# Nanobody variants against a Reyranella soli zinc-ribbon protein

The target is the transposase zinc-ribbon domain-containing protein of Reyranella soli.

Target sequence: MEQELNRRTREALAMFADEVSAHRYLERVLWPDGVRCPRCRSGSRVRKLNGASTRAGTYKCYGCRKMFSLLHGTVMSSSHVPAHKWLQAIYLTDGGTRPMRPYHLHRILDVSFKTASSMMRRICEE

Starting nanobody binder, numbered sequentially: QVQLQESGGGVVGPGGSLRLACAFSGRTSNIKNAAWFRQTPGEERDFVAAIFWILGTTSYGDFVEGRFTITRDNAKNTVNLQMNFLKPEDTADYYCAASRGLRGVWEFKYWGQGTQVTVSS

Predicted complex (target, then binder):
């Protein structure tokens, strides 16, 4: 029981260790054939933005002349919680022999109890 | 213990439309992602579209070019593929597949039997 939770926690923390790991995971999921603009679906006119003033995971489509985020349309959109913590939360709430509780999640993720509770509500919505 | 059943295949002229449905039955509470693949005889399966409701997002194969839309109907426990502007190259057997959560999100362990789509030229 507790061995299962500890194992799943280690897996989540390893799989989604930092923002780089989280973004690579999401890129592989969202764009198995390479990045695509969500509006025009073009791949050849899209570039990842790497500037110091640009949030990580931001892209620009030169066909649509719009920027878009890796997180756009995901459960993680419009959240100040880093993507890797979102993915850890989703991993931990989606499985195991026991339901994930906000008390455990907030400690694992190092976020407030209110933040963990809010995240769990959004993950379990639908 | 999950069963997937496709429907909605058929014959259509070029430029036409079809709507495929994938119905889930059995122990579906663990299913968090679904996808459509297609295969022509003698070729490898091609990825068509996926919906990852655990992440709240979708993904499409390159050849789709905005012509297909994958959606989920939670009330009917189905995943649908709206296919527009069909071309003869879209002729194939279309398979619904499903996977659980983030671990192995692309490891689709549950598969339907397939439904044939034929676009006559």

None of these binders was made or tested; all structures and binding effects are predictions.

## Variant 1

Q: Would binder edits L55N and L102F likely compromise its hold on the target?

A: Yes, severely, the prediction suggests. In the parent sequence (the best design so far), L55 in CDR2 touches target L26 and V29, while L102 in CDR3 nestles among target F16, Y25, L87, I90 and Y91. The variant cannot be placed reliably; added polarity or bulk may spoil these hydrophobic contacts.

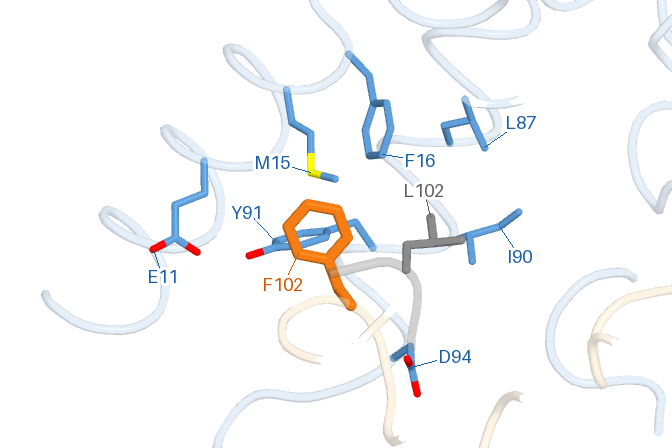
L102F overlaid on the earlier pose near target F16, L87, I90 and Y91, with the old side chain gray, the new orange and target residues blue. Only one of the repeated predictions is pictured each time, with dashes for its possible hydrogen bonds; the text follows the consensus of the predictions, so the two can differ.

## Variant 2

Q: Explain briefly how F52V with S59Y changes binding.

A: It erodes predicted binding. In the parent's CDR2, F52 rests on target V29, and S59 hydrogen-bonds to the target L30 backbone. The new pose is uncertain, but valine may reach too little and tyrosine may crowd the site.

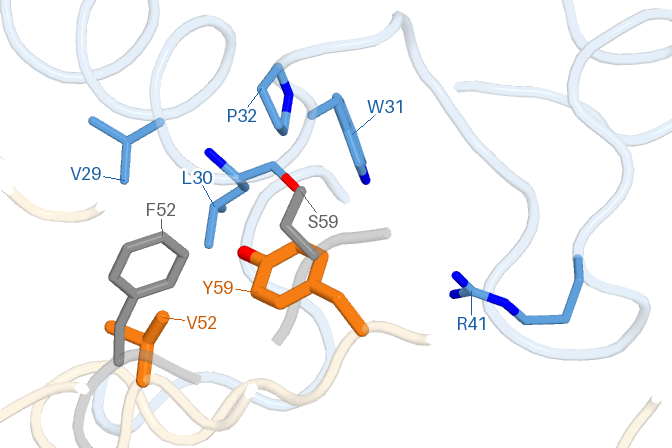
F52V and S59Y near target V29, L30 and P32.

## Variant 3

Q: Would the L55G/R103G variant hurt the binder's grip?

A: Yes, it is predicted to weaken binding greatly. The glycines remove L55's hydrophobic side chain and the salt bridge from R103 in CDR3 to target E11. They may also loosen both loops, and no dependable pose emerges.

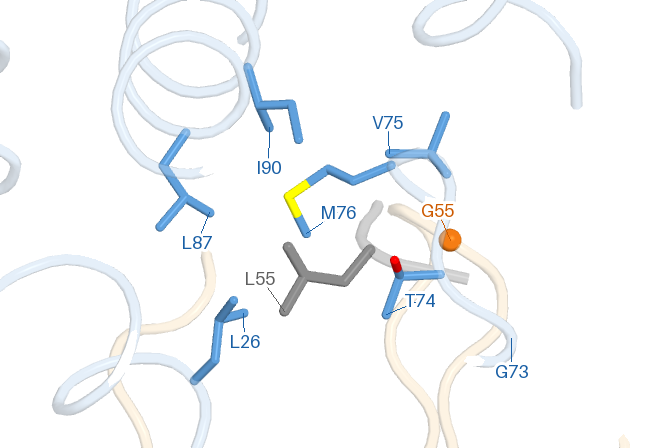
L55G overlaid on the earlier pose near target L26, V75 and I90.

## Variant 4

Q: Say what G56N with R103H does to the interaction.

A: It tightens the modelled interaction, and this becomes the parent sequence. In CDR2, G56 only grazed the target; N56 hydrogen-bonds to the target G73 backbone and touches T74. H103 trades the salt bridge for contact with target M15 and Y91. Either gain may outweigh that loss and the lapse of binder K32 and I54 contacts with target D94.

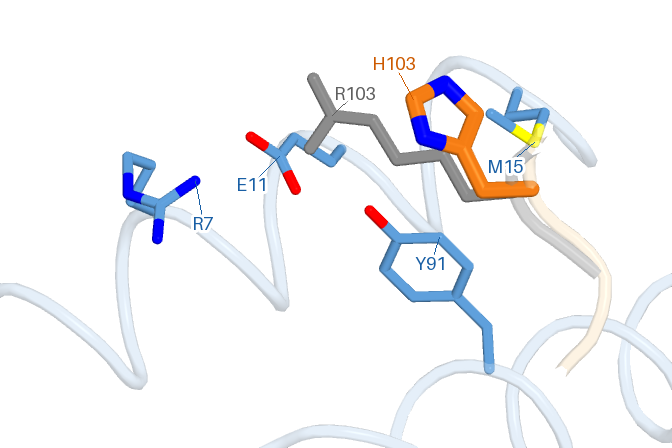
R103H near target E11, M15 and Y91.

## Variant 5

Q: What's the verdict on R100K with G101V?

A: Neutral, with predicted binding about unchanged, so the parent stays. Both CDR3 replacements only brush target D94, and G101's backbone hydrogen bond to it disappears, as does N56's to target G73. A new salt bridge from binder K32 to target D94 may compensate.

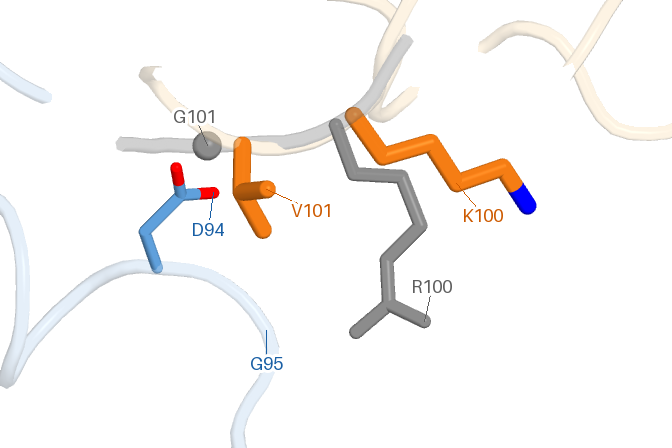
R100K and G101V beside target D94 and G95.

## Variant 6

Q: Would N33E with N56G likely compromise the binder's hold?

A: Yes, the expected loss is large, and the pose is unresolved. Glycine gives up N56's contacts with target G73 and T74. N33 in CDR1 had no lasting target contact, so contacts cannot explain any contribution from glutamate.

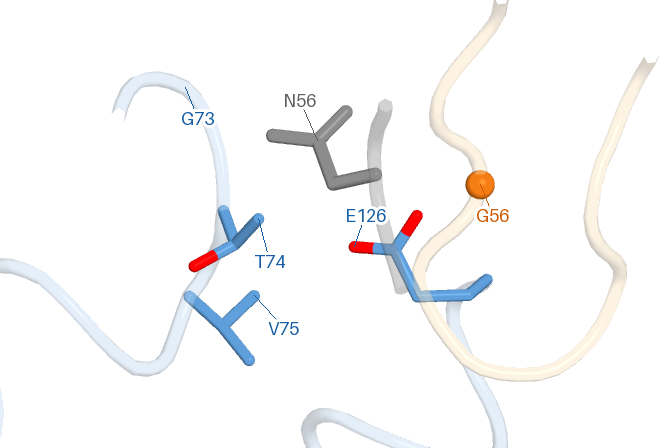
N56G near target G73, T74 and V75.

## Variant 7

Q: Explain briefly how L102I with W106Y changes binding.

A: It leaves predicted binding about as is, and the parent stays. I102 keeps most of leucine's hydrophobic neighbours but loses target Y91 and the backbone hydrogen bond to Y25. Y106 in CDR3 still lies against target V29 and P32, its hydrogen bond moving from the R28 backbone to V29's. Similar chemistry seems tolerable here.

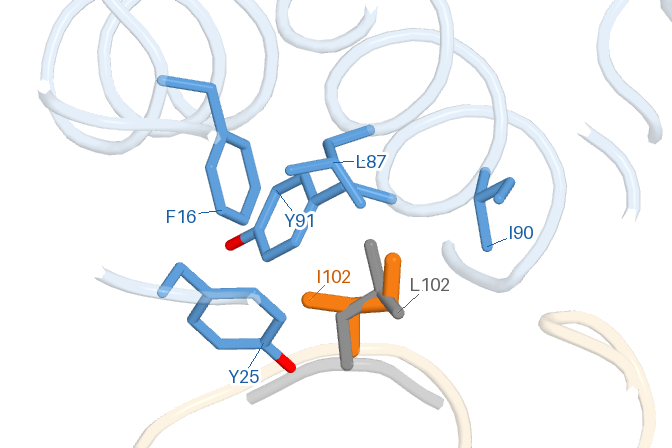
L102I among target F16, Y25, L87, I90 and Y91.

## Variant 8

Q: Would the R100K/L102I variant hurt the binder's grip?

A: Yes, modelled binding weakens sharply. K100 drops arginine's marginal contacts, while I102 loses target F16 and L87 despite adding a backbone hydrogen bond to D94. It may sit less deeply. Each edit appeared earlier in a neutral pair, so context apparently matters.

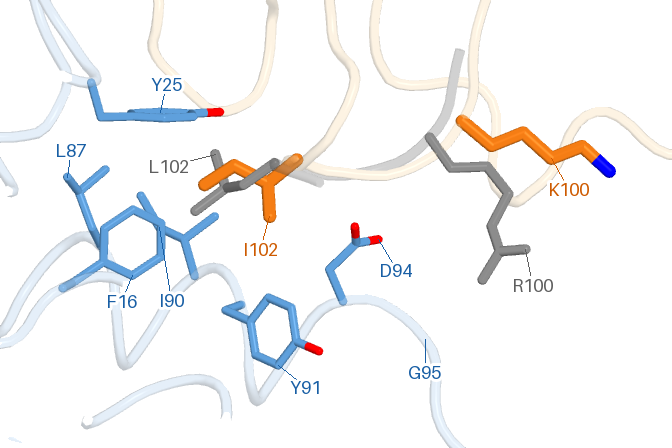
R100K and L102I near target F16, L87 and D94.

## Variant 9

Q: Say what L55G with W106Y does to the interaction.

A: It greatly loosens the predicted interaction, leaving no trustworthy pose. The parent's L55 touches target L26 and forms a backbone-to-backbone hydrogen bond with V75. Since W106Y was tolerated alongside L102I, losing L55 is the likelier cause, though unproven.

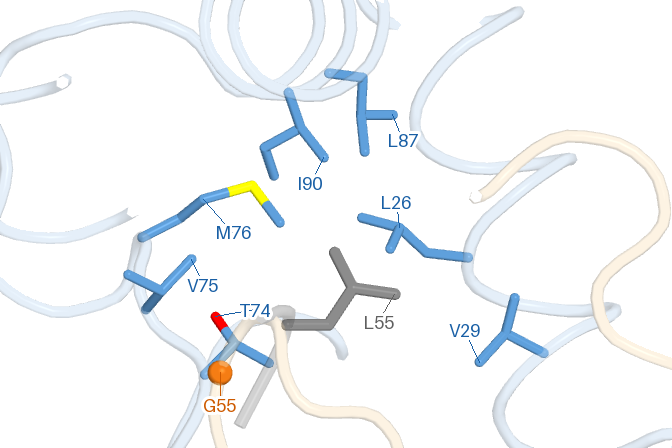
L55G overlaid on the earlier pose near target L26 and V75.

## Variant 10

Q: What's the verdict on T57S with S59T?

A: Unfavourable, with much weaker computed binding. In CDR2, S57 only skims target L30, which T57 leaned against, while T59 keeps serine's contacts. Binder H103 also loses target Y91. These modest changes hardly explain so large a drop.

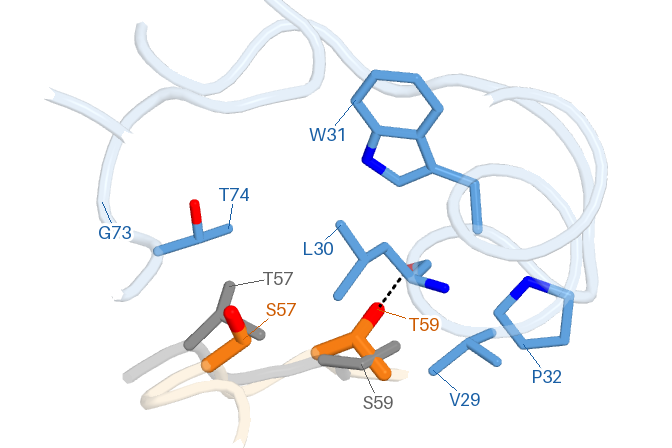
T57S and S59T near target L30 and T74.

## Variant 11

Q: Would I54R with E107D likely compromise the binder's hold?

A: Unlikely; the hold is predicted to tighten greatly, making this the parent sequence. Like isoleucine, R54 in CDR2 touches target I90 and I123, but it adds a salt bridge to D94 and a hydrogen bond to the I123 backbone. Binder N56 moves from target G73 to V75. Position 107 in CDR3 makes no steady contact either way, so arginine probably drives the gain, though it is not tested alone.

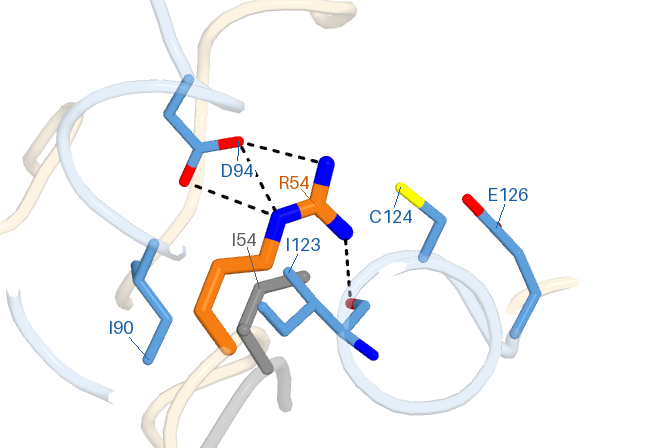
I54R among target I90, D94 and I123.

## Variant 12

Q: Explain briefly how N56G with L102V changes binding.

A: It badly erodes predicted binding, and the binder's placement is unclear. Glycine removes the side chain touching target V75, and the shorter valine may underfill the hydrophobic pocket that held L102.

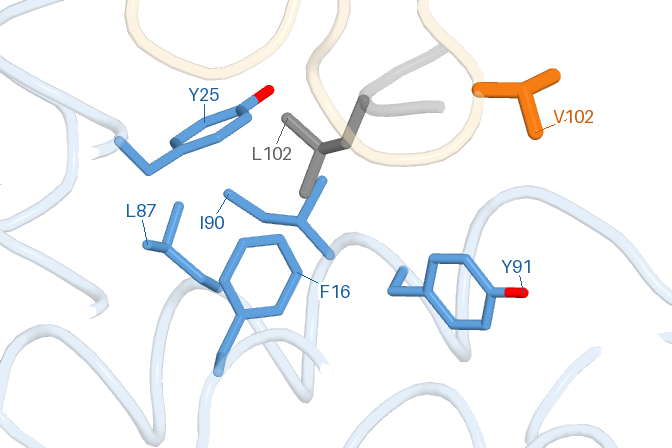
L102V overlaid on the earlier pose among target F16, Y25, L87, I90 and Y91.

## Variant 13

Q: Would the F52I/R54K variant hurt the binder's grip?

A: Yes, binding should weaken considerably in the model. I52 keeps target V29 but loses L30, and binder S59 loses its hydrogen bond there. K54 retains target I90 and the I123 hydrogen bond but not the D94 salt bridge, suggesting that positive charge alone cannot replace arginine's reach.

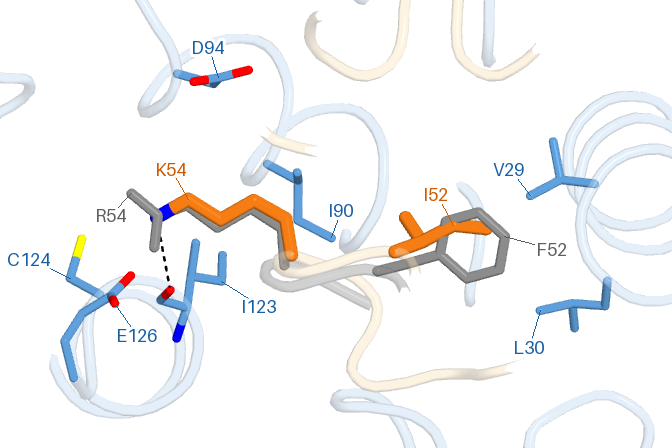
F52I and R54K near target V29, L30, D94 and I123.

## Variant 14

Q: Say what S59L with L102E does to the interaction.

A: It loosens the predicted interaction drastically, with no settled pose. Leucine lacks S59's hydroxyl for bonding to the target L30 backbone, and glutamate would bring a charge into L102's hydrophobic pocket, probably at a high cost.

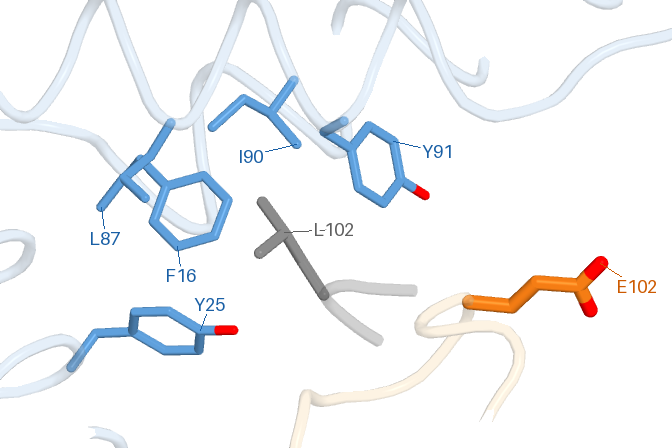
L102E overlaid on the earlier pose among target F16, Y25, L87, I90 and Y91.

## Variant 15

Q: What's the verdict on K32F with R54I?

A: Unfavourable, with far weaker predicted binding and a doubtful pose. K32 in CDR1 and R54 both met target D94. Replacing them with hydrophobic residues plausibly leaves that acid without a charged partner.

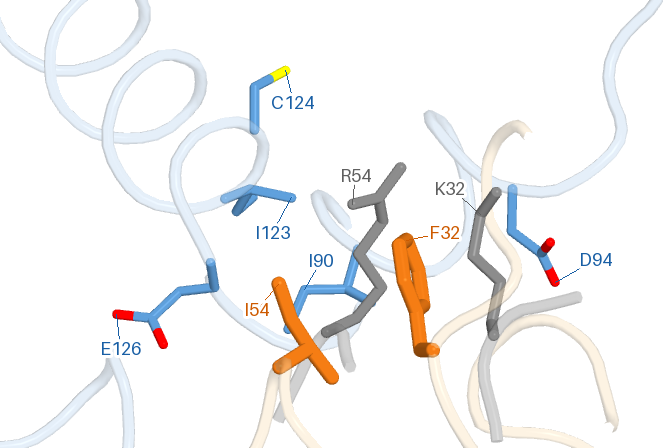
K32F and R54I near target I90, D94 and I123.

## Variant 16

Q: Would T57A with H103S likely compromise the binder's hold?

A: Unlikely; the modelled hold tightens, and this becomes the parent sequence. T57 rested on target T74, whereas A57 only brushes T74 and L30. S103 keeps histidine's contact with target M15. No added contact explains the gain.

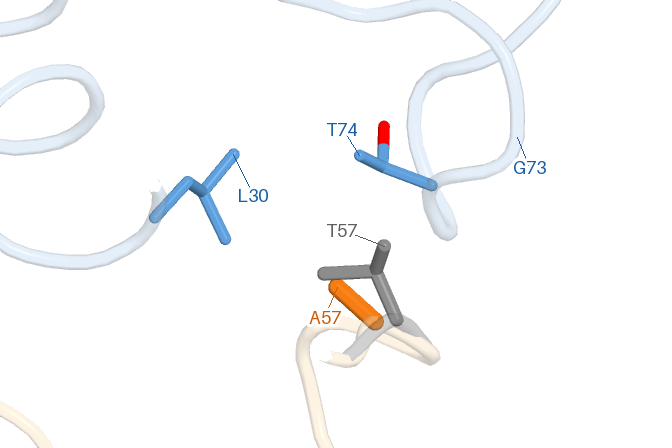
T57A near target L30, G73 and T74.

## Variant 17

Q: Explain briefly how L102Y with S103I changes binding.

A: It erodes predicted binding. Y102 touches target Y91 and D94 but leaves F16, Y25, L87 and I90, perhaps because its ring does not fit the pocket. I103 adds target Y91 to M15, apparently without making up the difference.

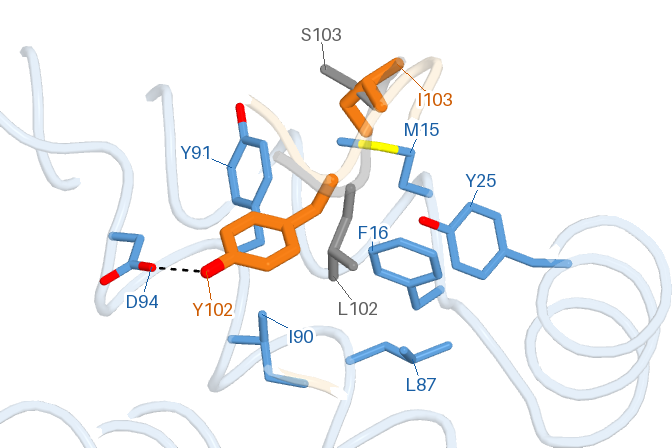
L102Y and S103I near target M15, Y25, Y91 and D94.

## Variant 18

Q: Would the F52I/L55R variant hurt the binder's grip?

A: Yes, a steep loss is predicted, with no reliable placement. Isoleucine removes the ring lying against target V29 and L30, and arginine introduces charge where L55 met target L26. Either could disturb CDR2's hydrophobic seating.

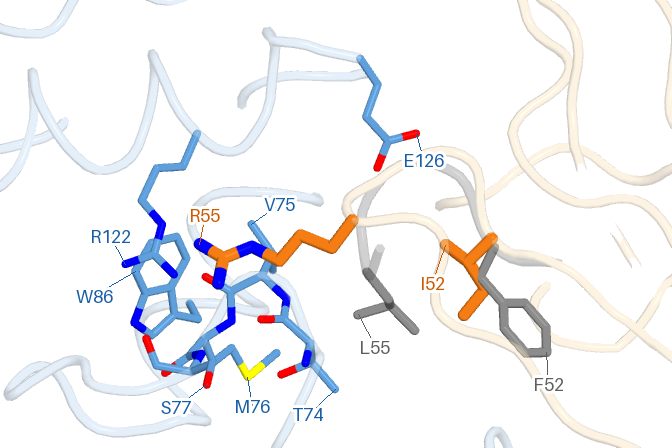
F52I and L55R overlaid on the earlier pose near target T74, V75 and M76.

## The best design and what the target wants

Variant 16 is best overall, carrying I54R, G56N, T57A, R103S and E107D. Its modelled interface is confident, and its predicted binding is far better than the starting design's.

Final sequence: QVQLQESGGGVVGPGGSLRLACAFSGRTSNIKNAAWFRQTPGEERDFVAAIFWRLNATSYGDFVEGRFTITRDNAKNTVNLQMNFLKPEDTADYYCAASRGLSGVWDFKYWGQGTQVTVSS

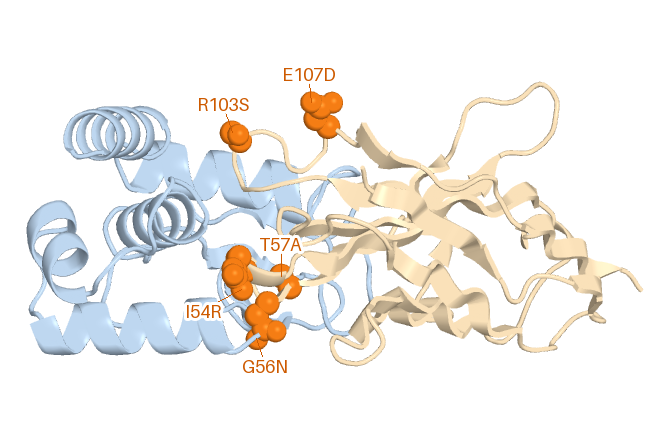
The final complex, with the target pale blue, the binder pale orange and side chains differing from the start as orange spheres.

Every variant pairs two edits, so individual preferences are inferred. The predictions favour a hydrophobic core: binder L102 among target F16, Y25, L87, I90 and Y91, L55 against target L26, F52 over target V29 and L30, and aromatic W106 against target V29 and P32.

Around it, they favour binder R54 bridging target D94 and the I123 backbone, K32 beside target D94, N56 against target V75, and a small S59 bonding to the target L30 backbone. Small residues serve at binder positions 57 and 103. Framework D62 and R72 add salt bridges to target R36 and E126, respectively.

The predictions discourage charge, aromatic bulk or a shorter side chain at binder position 102, glycine or polar residues at 55, smaller residues at 52, larger ones at 59, and giving up R54 or N56.